# Editing a nanobody against thioredoxin

The target is thioredoxin from Methanomicrobiales: MKHPAKVPVVTDVEETHFVEFIRTNQYAVIDFWAEWCSPCQRIAPIMEELSMEFSDKVAFGKCNTDTNQRLAREFNIDAIPAIMLYANGQLVDRIIGAYPKDAIREKIVSKFRIR

The starting nanobody, numbered sequentially along its chain: QLQLVESGGGLVQPGGSLRLSCEASGFTFSLFNMGWYRQAPGKQRELVAFIDKGGSTTYADSVKGRFTISRDNAKNTVYLQMNSLRPEDTAIYYCAAREDLEYLVRTYWGKGTPVTVSS

The predicted pose of the binder on its target:
């Protein structure tokens, strides 16, 4: 009784679709990153893994701060990676820095009150 | 405190050249990665060029072959040599300093220097 392999879904979320993304998904996790950011590169595979673990409950996105500078400034993002947790369209937590997968998972479970 | 001061902007004709400078103070310059961003009227600020502390460079496609980023750690200065300037290069150019920490990267910004490319 094995499930089919899940495919990671970390959606590229740009400024024009950001509000729609957080409004149409009850729970959303958005990774603010940049190509040149080494710790951002280290958590990218972690975010892909988490997107599979929560695929039916949490929408995962990533937002490149170099191509979405207005959004990054609007949210006062001066340090990356910045992982933003949205519930019902509202920011409920943020994780600044490259944390271990278990720490990120615990935040998701705790703040969204899901398993 | 940490400061980034851009200079070298101004008015230039299409096809001309400018050299921007960004003098840094208040931190150990050789340990920071440096970049140039620009913001045209009505547009988002965008990356133009990036140089890491080891000297490796990256450029936006729109400026490749025309712009060159370089750094002089002895003078705490990063440069942007801009050649073959076009009207679409008109923008405020911002220096950025990036502090690469083990678990995060923090960015600091200069106040910008305006560049106008116009006949």
């Amino acid at each position: 009784m094995k499930h089919p392999a899940k495919v990671p879904v970390v959606t590229d979320v740009e400024e024009t679709h950001f509000v729609e993304f957080i409004r149409t998904n009850q729970y959303a996790v958005i990774d603010f990153w940049a190509e040149w950011c080494s710790p951002c590169q280290r958590i990218a595979p972690i975010m892909e893994e988490l997107s599979m673990e929560f695929s039916d409950k949490v929408a995962f996105g990533k937002c490149n701060t170099d191509t979405n500078q207005r959004l990054a400034r609007e949210f006062n993002i001066d340090a990356i990676p910045a992982i933003m947790l949205y519930a019902n369209g509202q920011l409920v937590d943020r994780i600044i820095g490259a944390y271990p997968k278990d720490a990120i998972r615990e935040k998701i479970v705790s703040k969204f009150r899901i398993r | 405190q940490l400061q980034l001061v851009e200079s070298g902007g101004g008015l230039v004709q299409p096809g001309g050249s400018l050299r921007l400078s960004c003098e840094a103070s208040g931190f150990t310059f050789s340990l920071f990665n440096m970049g140039w961003y620009r913001q045209a009227p009505g547009k988002q600020r965008e990356l133009v060029a990036f140089i890491d502390k080891g000297g490796s460079t990256t450029y936006a496609d729109s400026v490749k072959g025309r712009f060159t980023i370089s750094r002089d750690n002895a003078k705490n200065t990063v440069y942007l040599q801009m050649n073959s300037l076009r009207p679409e290069d008109t923008a405020i150019y911002y220096c950025a300093a990036r502090e690469d920490l083990e678990y995060l990267v923090r960015t600091y910004w200069g106040k910008g220097t305006p560049v106008t490319v116009s006949s």

Every structure and binding outcome here is computed, not measured.

## Design 1

With Glu102 to Gly and Thr107 to Lys, both in the CDR3 loop, the binder is predicted to bind the target less readily. Both positions keep their backbone hydrogen bonds, 102 to target Arg42 and 107 to target Asp78. Lys107 even adds packing against target Trp36 and a salt bridge with target Asp66, so the contacts do not explain the loss.

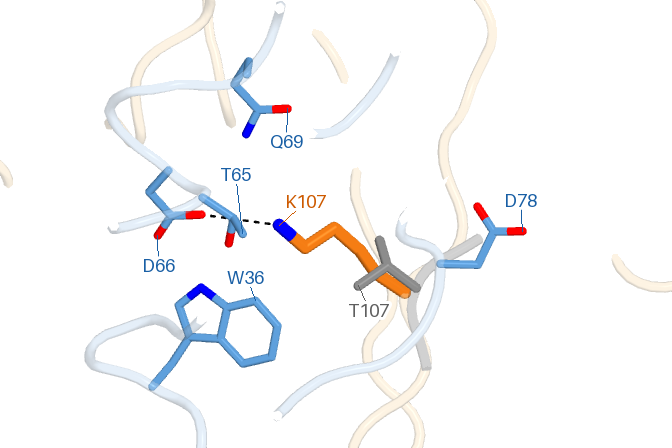
Thr107 to Lys, with the old side chain gray, the new one orange, and target residues including Trp36, Asp66 and Asp78 blue. Only one of the repeated predictions is pictured each time, with dashes for its possible hydrogen bonds; the text follows the consensus of the predictions, so the two can differ.

## Design 2

For the CDR3 variant with Leu101 to Tyr and Val105 to Gly, predicted affinity declines sharply. Leu101 only grazes target Pro39, whereas Val105 nestles against target Trp36, Cys37 and Pro39 and pairs its backbone with target Ile80. The variant cannot be placed reliably on the target. Losing valine's hydrophobic side chain is a plausible cause, though neither edit is tested alone.

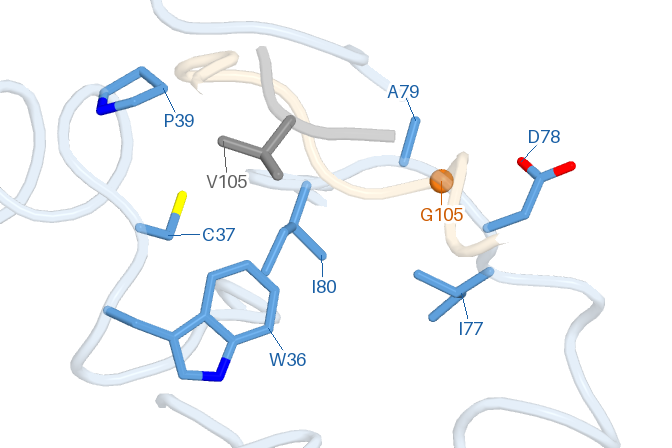
Val105 to Gly, overlaid on the earlier design's pose, near target Trp36, Cys37, Pro39 and Ile80.

## Design 3

For predicted binding, Phe50 to Arg in CDR2 is beneficial, and this becomes the running best. Both side chains rest against target Trp36, and binder Gln44 gains contact with target Thr67. Arginine may suit this spot because its positive charge can interact with an aromatic ring and complement the nearby target Glu35 and Asp66.

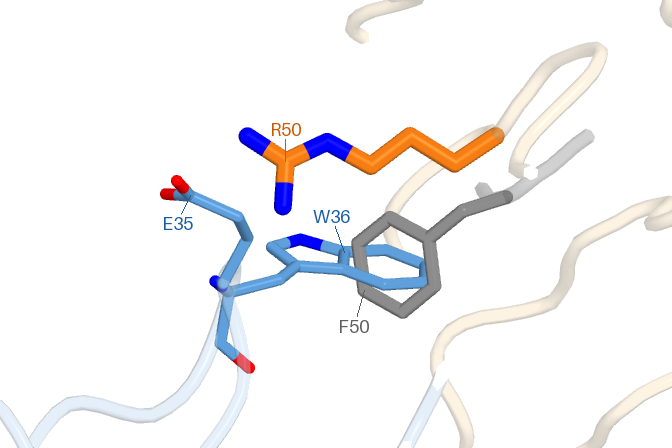
Phe50 to Arg beside target Glu35 and Trp36.

## Design 4

The bottom line on Arg50 to Leu is poorer predicted binding, so Arg50 stays. Leucine still touches target Trp36, while binder Gln44 trades its packing against target Thr67 for a hydrogen bond to target Glu15. Two hydrophobic residues now trail arginine, suggesting that this position rewards more than nonpolar contact.

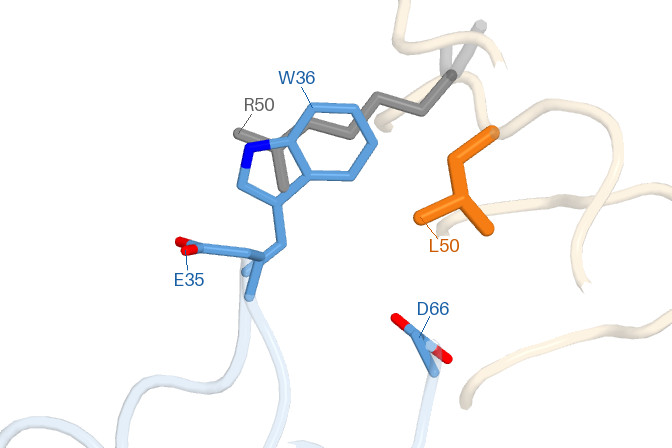
Arg50 to Leu near target Glu35, Trp36 and Asp66.

## Design 5

With Glu102 to Pro and Tyr103 to Met in CDR3, the binder is expected to bind more readily, and both edits are kept. The backbone hydrogen bonds to target Arg42 and Ala98 persist, and Met103 adds packing against target Tyr99. Proline may stiffen the loop while flexible methionine fits the surface, but their contributions cannot be separated.

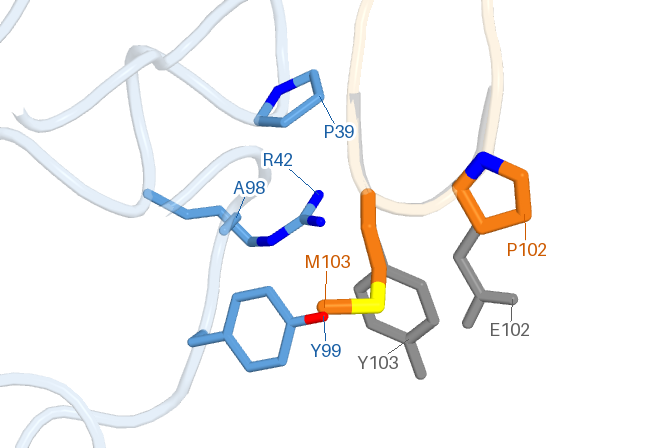
Glu102 to Pro and Tyr103 to Met near target Arg42, Ala98 and Tyr99.

## Design 6

For the variant with Asn33 to Ser in CDR1, plus Arg98 to His and Arg106 to Lys in CDR3, modelled affinity improves. All three join the running best.

Binder position 33 makes no lasting contact either way. Before the edit, binder Arg98 bonds to the backbone of target Glu35 and forms a salt bridge with target Asp66; His98 instead lies against target Trp36. Position 106 shifts its packing from target Ala79 to Asp78. Framework contacts also rearrange, and no single edit can claim the gain.

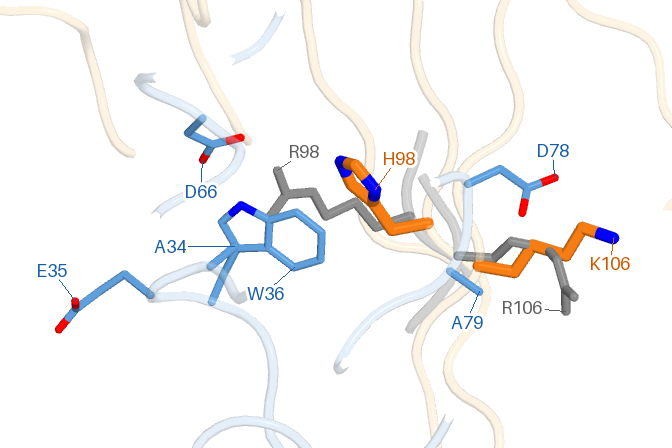
Arg98 to His and Arg106 to Lys near target Glu35, Trp36, Asp66 and Asp78.

## Design 7

For predicted binding, combining Arg50 to Trp with Lys106 to Gln is very harmful, and neither is kept. Trp50 still meets target Trp36, and Gln106 replaces packing against target Asp78 with a hydrogen bond to its backbone. Each edit removes a positive charge near acidic target residues, which may explain the drop.

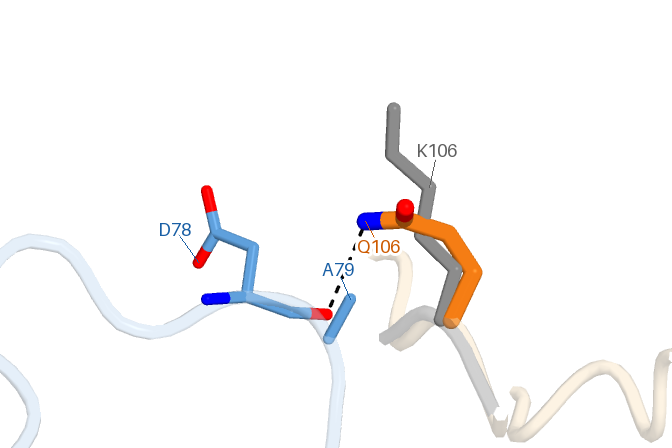
Lys106 to Gln beside target Asp78 and Ala79.

## Design 8

The bottom line on Leu101 to His with Met103 to Leu is essentially unchanged predicted binding, so the running best stands. Position 101 still just brushes target Pro39. Leu103 reproduces methionine's backbone bond to target Ala98 and its packing against target Tyr99, suggesting that either aliphatic side chain can serve.

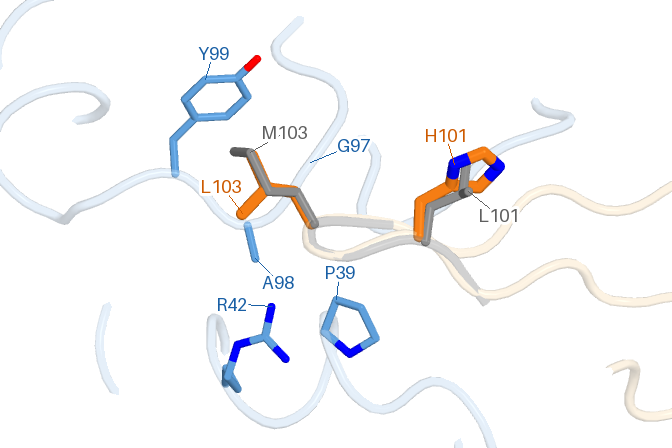
Leu101 to His and Met103 to Leu near target Pro39, Ala98 and Tyr99.

## Design 9

With Val105 to Trp, the binder is predicted to bind far less readily, so valine stays. Trp105 keeps the contacts with target Trp36 and Cys37 and the backbone bond to target Ile80, but its packing moves from target Pro39 to Ile80. Binder His98 loses target Trp36. New bonds from binder Arg50 to target Asp66 and binder Thr58 to target Trp36 do not compensate. The large ring probably disturbs a snug fit.

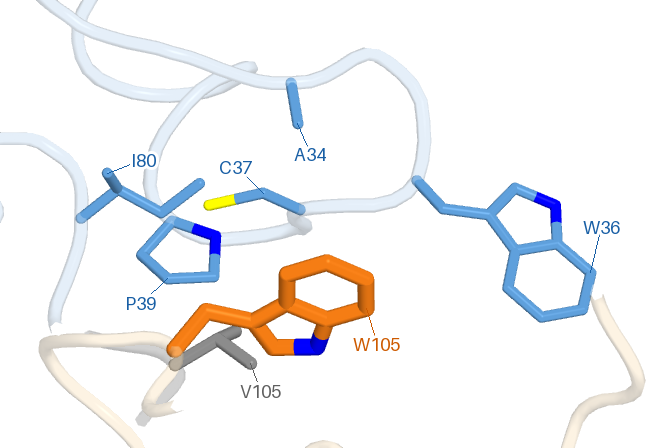
Val105 to Trp among target Trp36, Cys37, Pro39 and Ile80.

## Design 10

For the variant with Arg50 to Phe and Thr107 to Ile, computed affinity declines, and both are dropped. Phe50 remains against target Trp36. Ile107 keeps its backbone bond and adds packing against target Trp36 and Asp78, while binder Lys106 loses its contact with that aspartate. Design 3 makes the return to phenylalanine a likely contributor; isoleucine's own effect is unknown.

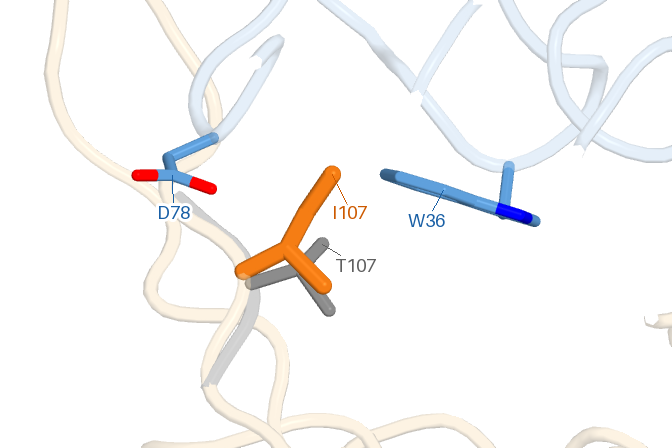
Thr107 to Ile beside target Trp36 and Asp78.

## Design 11

For predicted binding, Leu104 to Ile with Val105 to Trp is harmful, and the running best stays. Position 104, also in CDR3, moves from target Ala79 to Ile96. Trp105 this time retains target Pro39 and adds a hydrogen bond to the backbone of target Trp36. Other contacts appear too, yet binder His98 again loses target Trp36. More contacts need not mean a better fit.

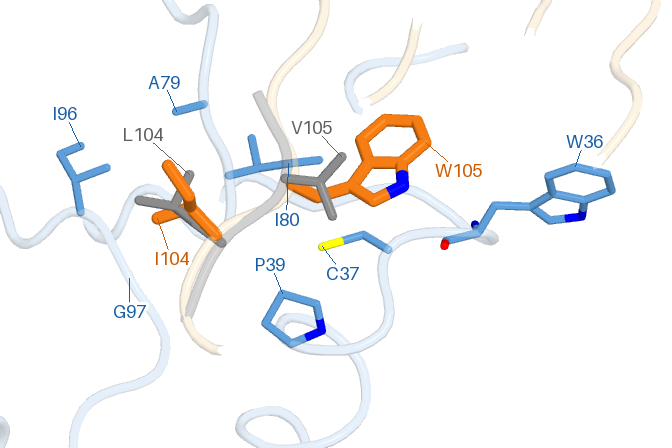
Leu104 to Ile and Val105 to Trp near target Trp36, Pro39, Ala79 and Ile96.

## Design 12

The bottom line on Leu104 to Tyr is that predicted binding stays about the same, and leucine is retained. Tyrosine keeps the contact with target Ala79 and reaches target Ile96, while binder Lys106 gains a salt bridge with target Asp78. There seems to be room for a ring here, but little reward.

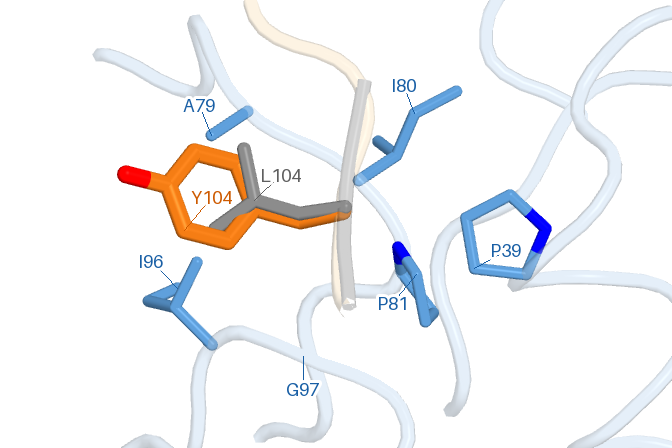
Leu104 to Tyr near target Ala79, Pro81 and Ile96.

## Design 13

With His98 to Arg and Met103 to Tyr, the binder is expected to bind much less readily, so neither reversion is kept. Arg98 still touches target Trp36. Tyr103 holds its backbone bond to target Ala98 but loses the packing against target Tyr99. This fits with Design 5 in suggesting that the packing matters, although Arg98 may share the blame.

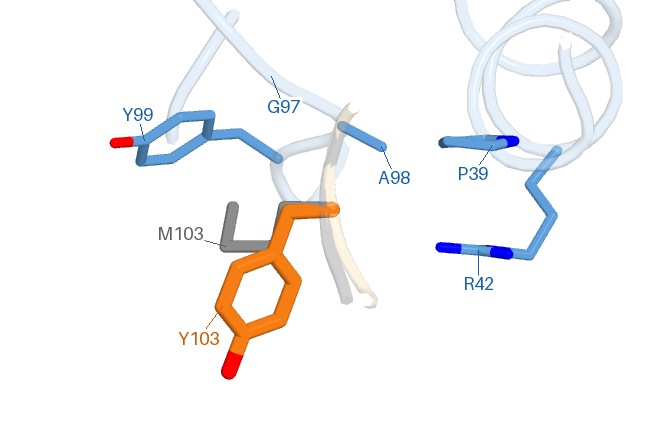
Met103 to Tyr near target Arg42, Ala98 and Tyr99.

## Design 14

For the variant with His98 to Lys, Met103 to Asp and Leu104 to Phe, predicted affinity falls steeply, and all three are discarded. Lys98 and Phe104 preserve the contacts with target Trp36 and Ala79, respectively. Asp103 gains a salt bridge with target Arg42 but gives up target Tyr99. Charged groups must shed water to pair, so the bridge may be a poor substitute for hydrophobic packing.

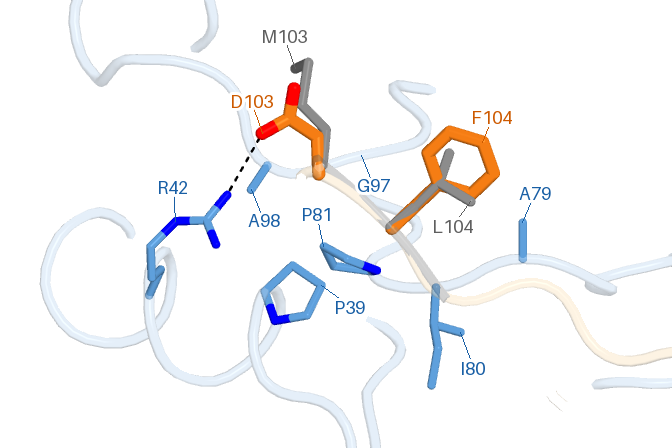
Met103 to Asp and Leu104 to Phe near target Arg42, Ala79 and Ala98.

## Design 15

For modelled binding, the combination of Arg50 to Tyr, Leu104 to Trp and Lys106 to Arg is very harmful, and none is carried forward. Tyr50 stays against target Trp36, Trp104 spans target Ala79 and Gly97, and Arg106 only skims target Asp78 and Ala79. The lost charge at 50 and looser contact at 106 are both possible causes.

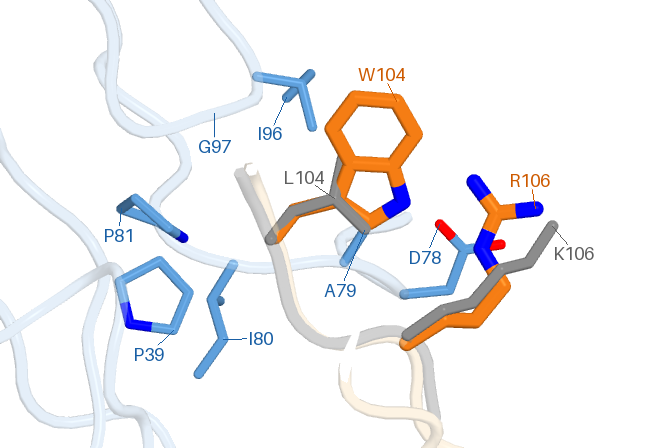
Leu104 to Trp and Lys106 to Arg near target Asp78, Ala79 and Gly97.

## Design 16

The bottom line on Arg50 to Tyr with Leu104 to Asp is much poorer predicted binding, leaving the running best unchanged. Tyr50 again meets target Trp36, while position 104 shifts from target Ala79 to Ile96. Placing a carboxylate against this hydrophobic patch may compound the loss of arginine.

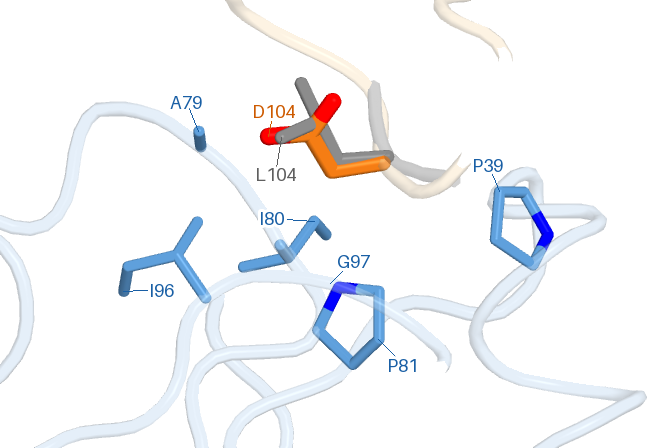
Leu104 to Asp near target Ala79, Pro81 and Ile96.

## Design 17

With Ser33 to Asn, Arg50 to Phe and His98 to Arg, the binder is predicted to bind far less readily, and these reversions are dropped. Neither Asn33 nor Phe50 holds a stable contact, and Arg98 forms a salt bridge with target Asp66. Binder positions 50 and 98 both let go of target Trp36, a plausible reason for the loss.

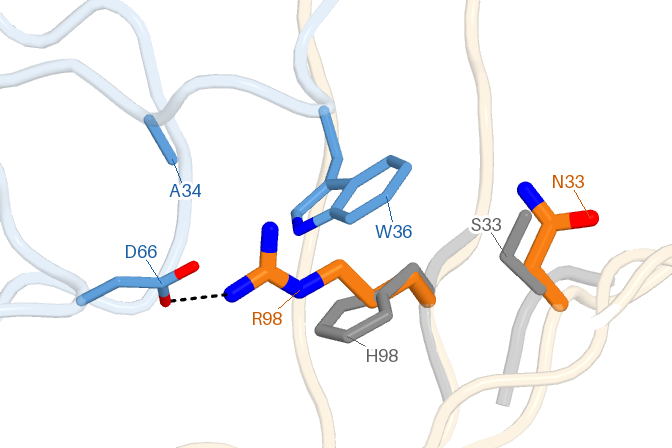
His98 to Arg and Ser33 to Asn with target Ala34, Trp36 and Asp66.

## What this target wants from a binder

The overall best is Design 6, predicted to bind far better than the start. It carries Asn33 to Ser, Phe50 to Arg, Arg98 to His, Glu102 to Pro, Tyr103 to Met and Arg106 to Lys.

Its sequence is: QLQLVESGGGLVQPGGSLRLSCEASGFTFSLFSMGWYRQAPGKQRELVARIDKGGSTTYADSVKGRFTISRDNAKNTVYLQMNSLRPEDTAIYYCAAHEDLPMLVKTYWGKGTPVTVSS

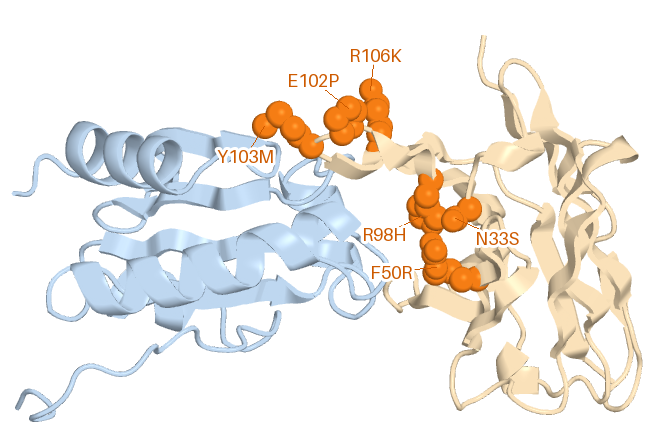
The final complex, with the target pale blue, the binder pale orange and the side chains that differ from the start as orange spheres.

The predictions favor a CDR3 anchored through its backbone, with binder positions 102, 103, 105 and 107 hydrogen-bonding to target Arg42, Ala98, Ile80 and Asp78, respectively. The unedited framework residues Tyr37, Gln44, Arg45 and Leu47 complete this confidently modelled interface along the target stretch from Asp66 to Arg73.

Around target Trp36, single edits support a positively charged arginine at binder position 50 and a compact, hydrophobic valine at 105. Combined edits point, less certainly, to histidine at 98, proline at 102, methionine or leucine at 103 against target Tyr99, and lysine at 106 beside target Asp78. Binder position 101 appears to tolerate histidine, and 104 accepts leucine or tyrosine.

The predictions disfavor leucine or aromatic residues at 50, tryptophan at 105 and, on evidence from combined edits, glycine at 105 and aspartate at 103 or 104. Above all, they favor preserving the fit around target Trp36 and Tyr99, since a new salt bridge is no guarantee of a better design.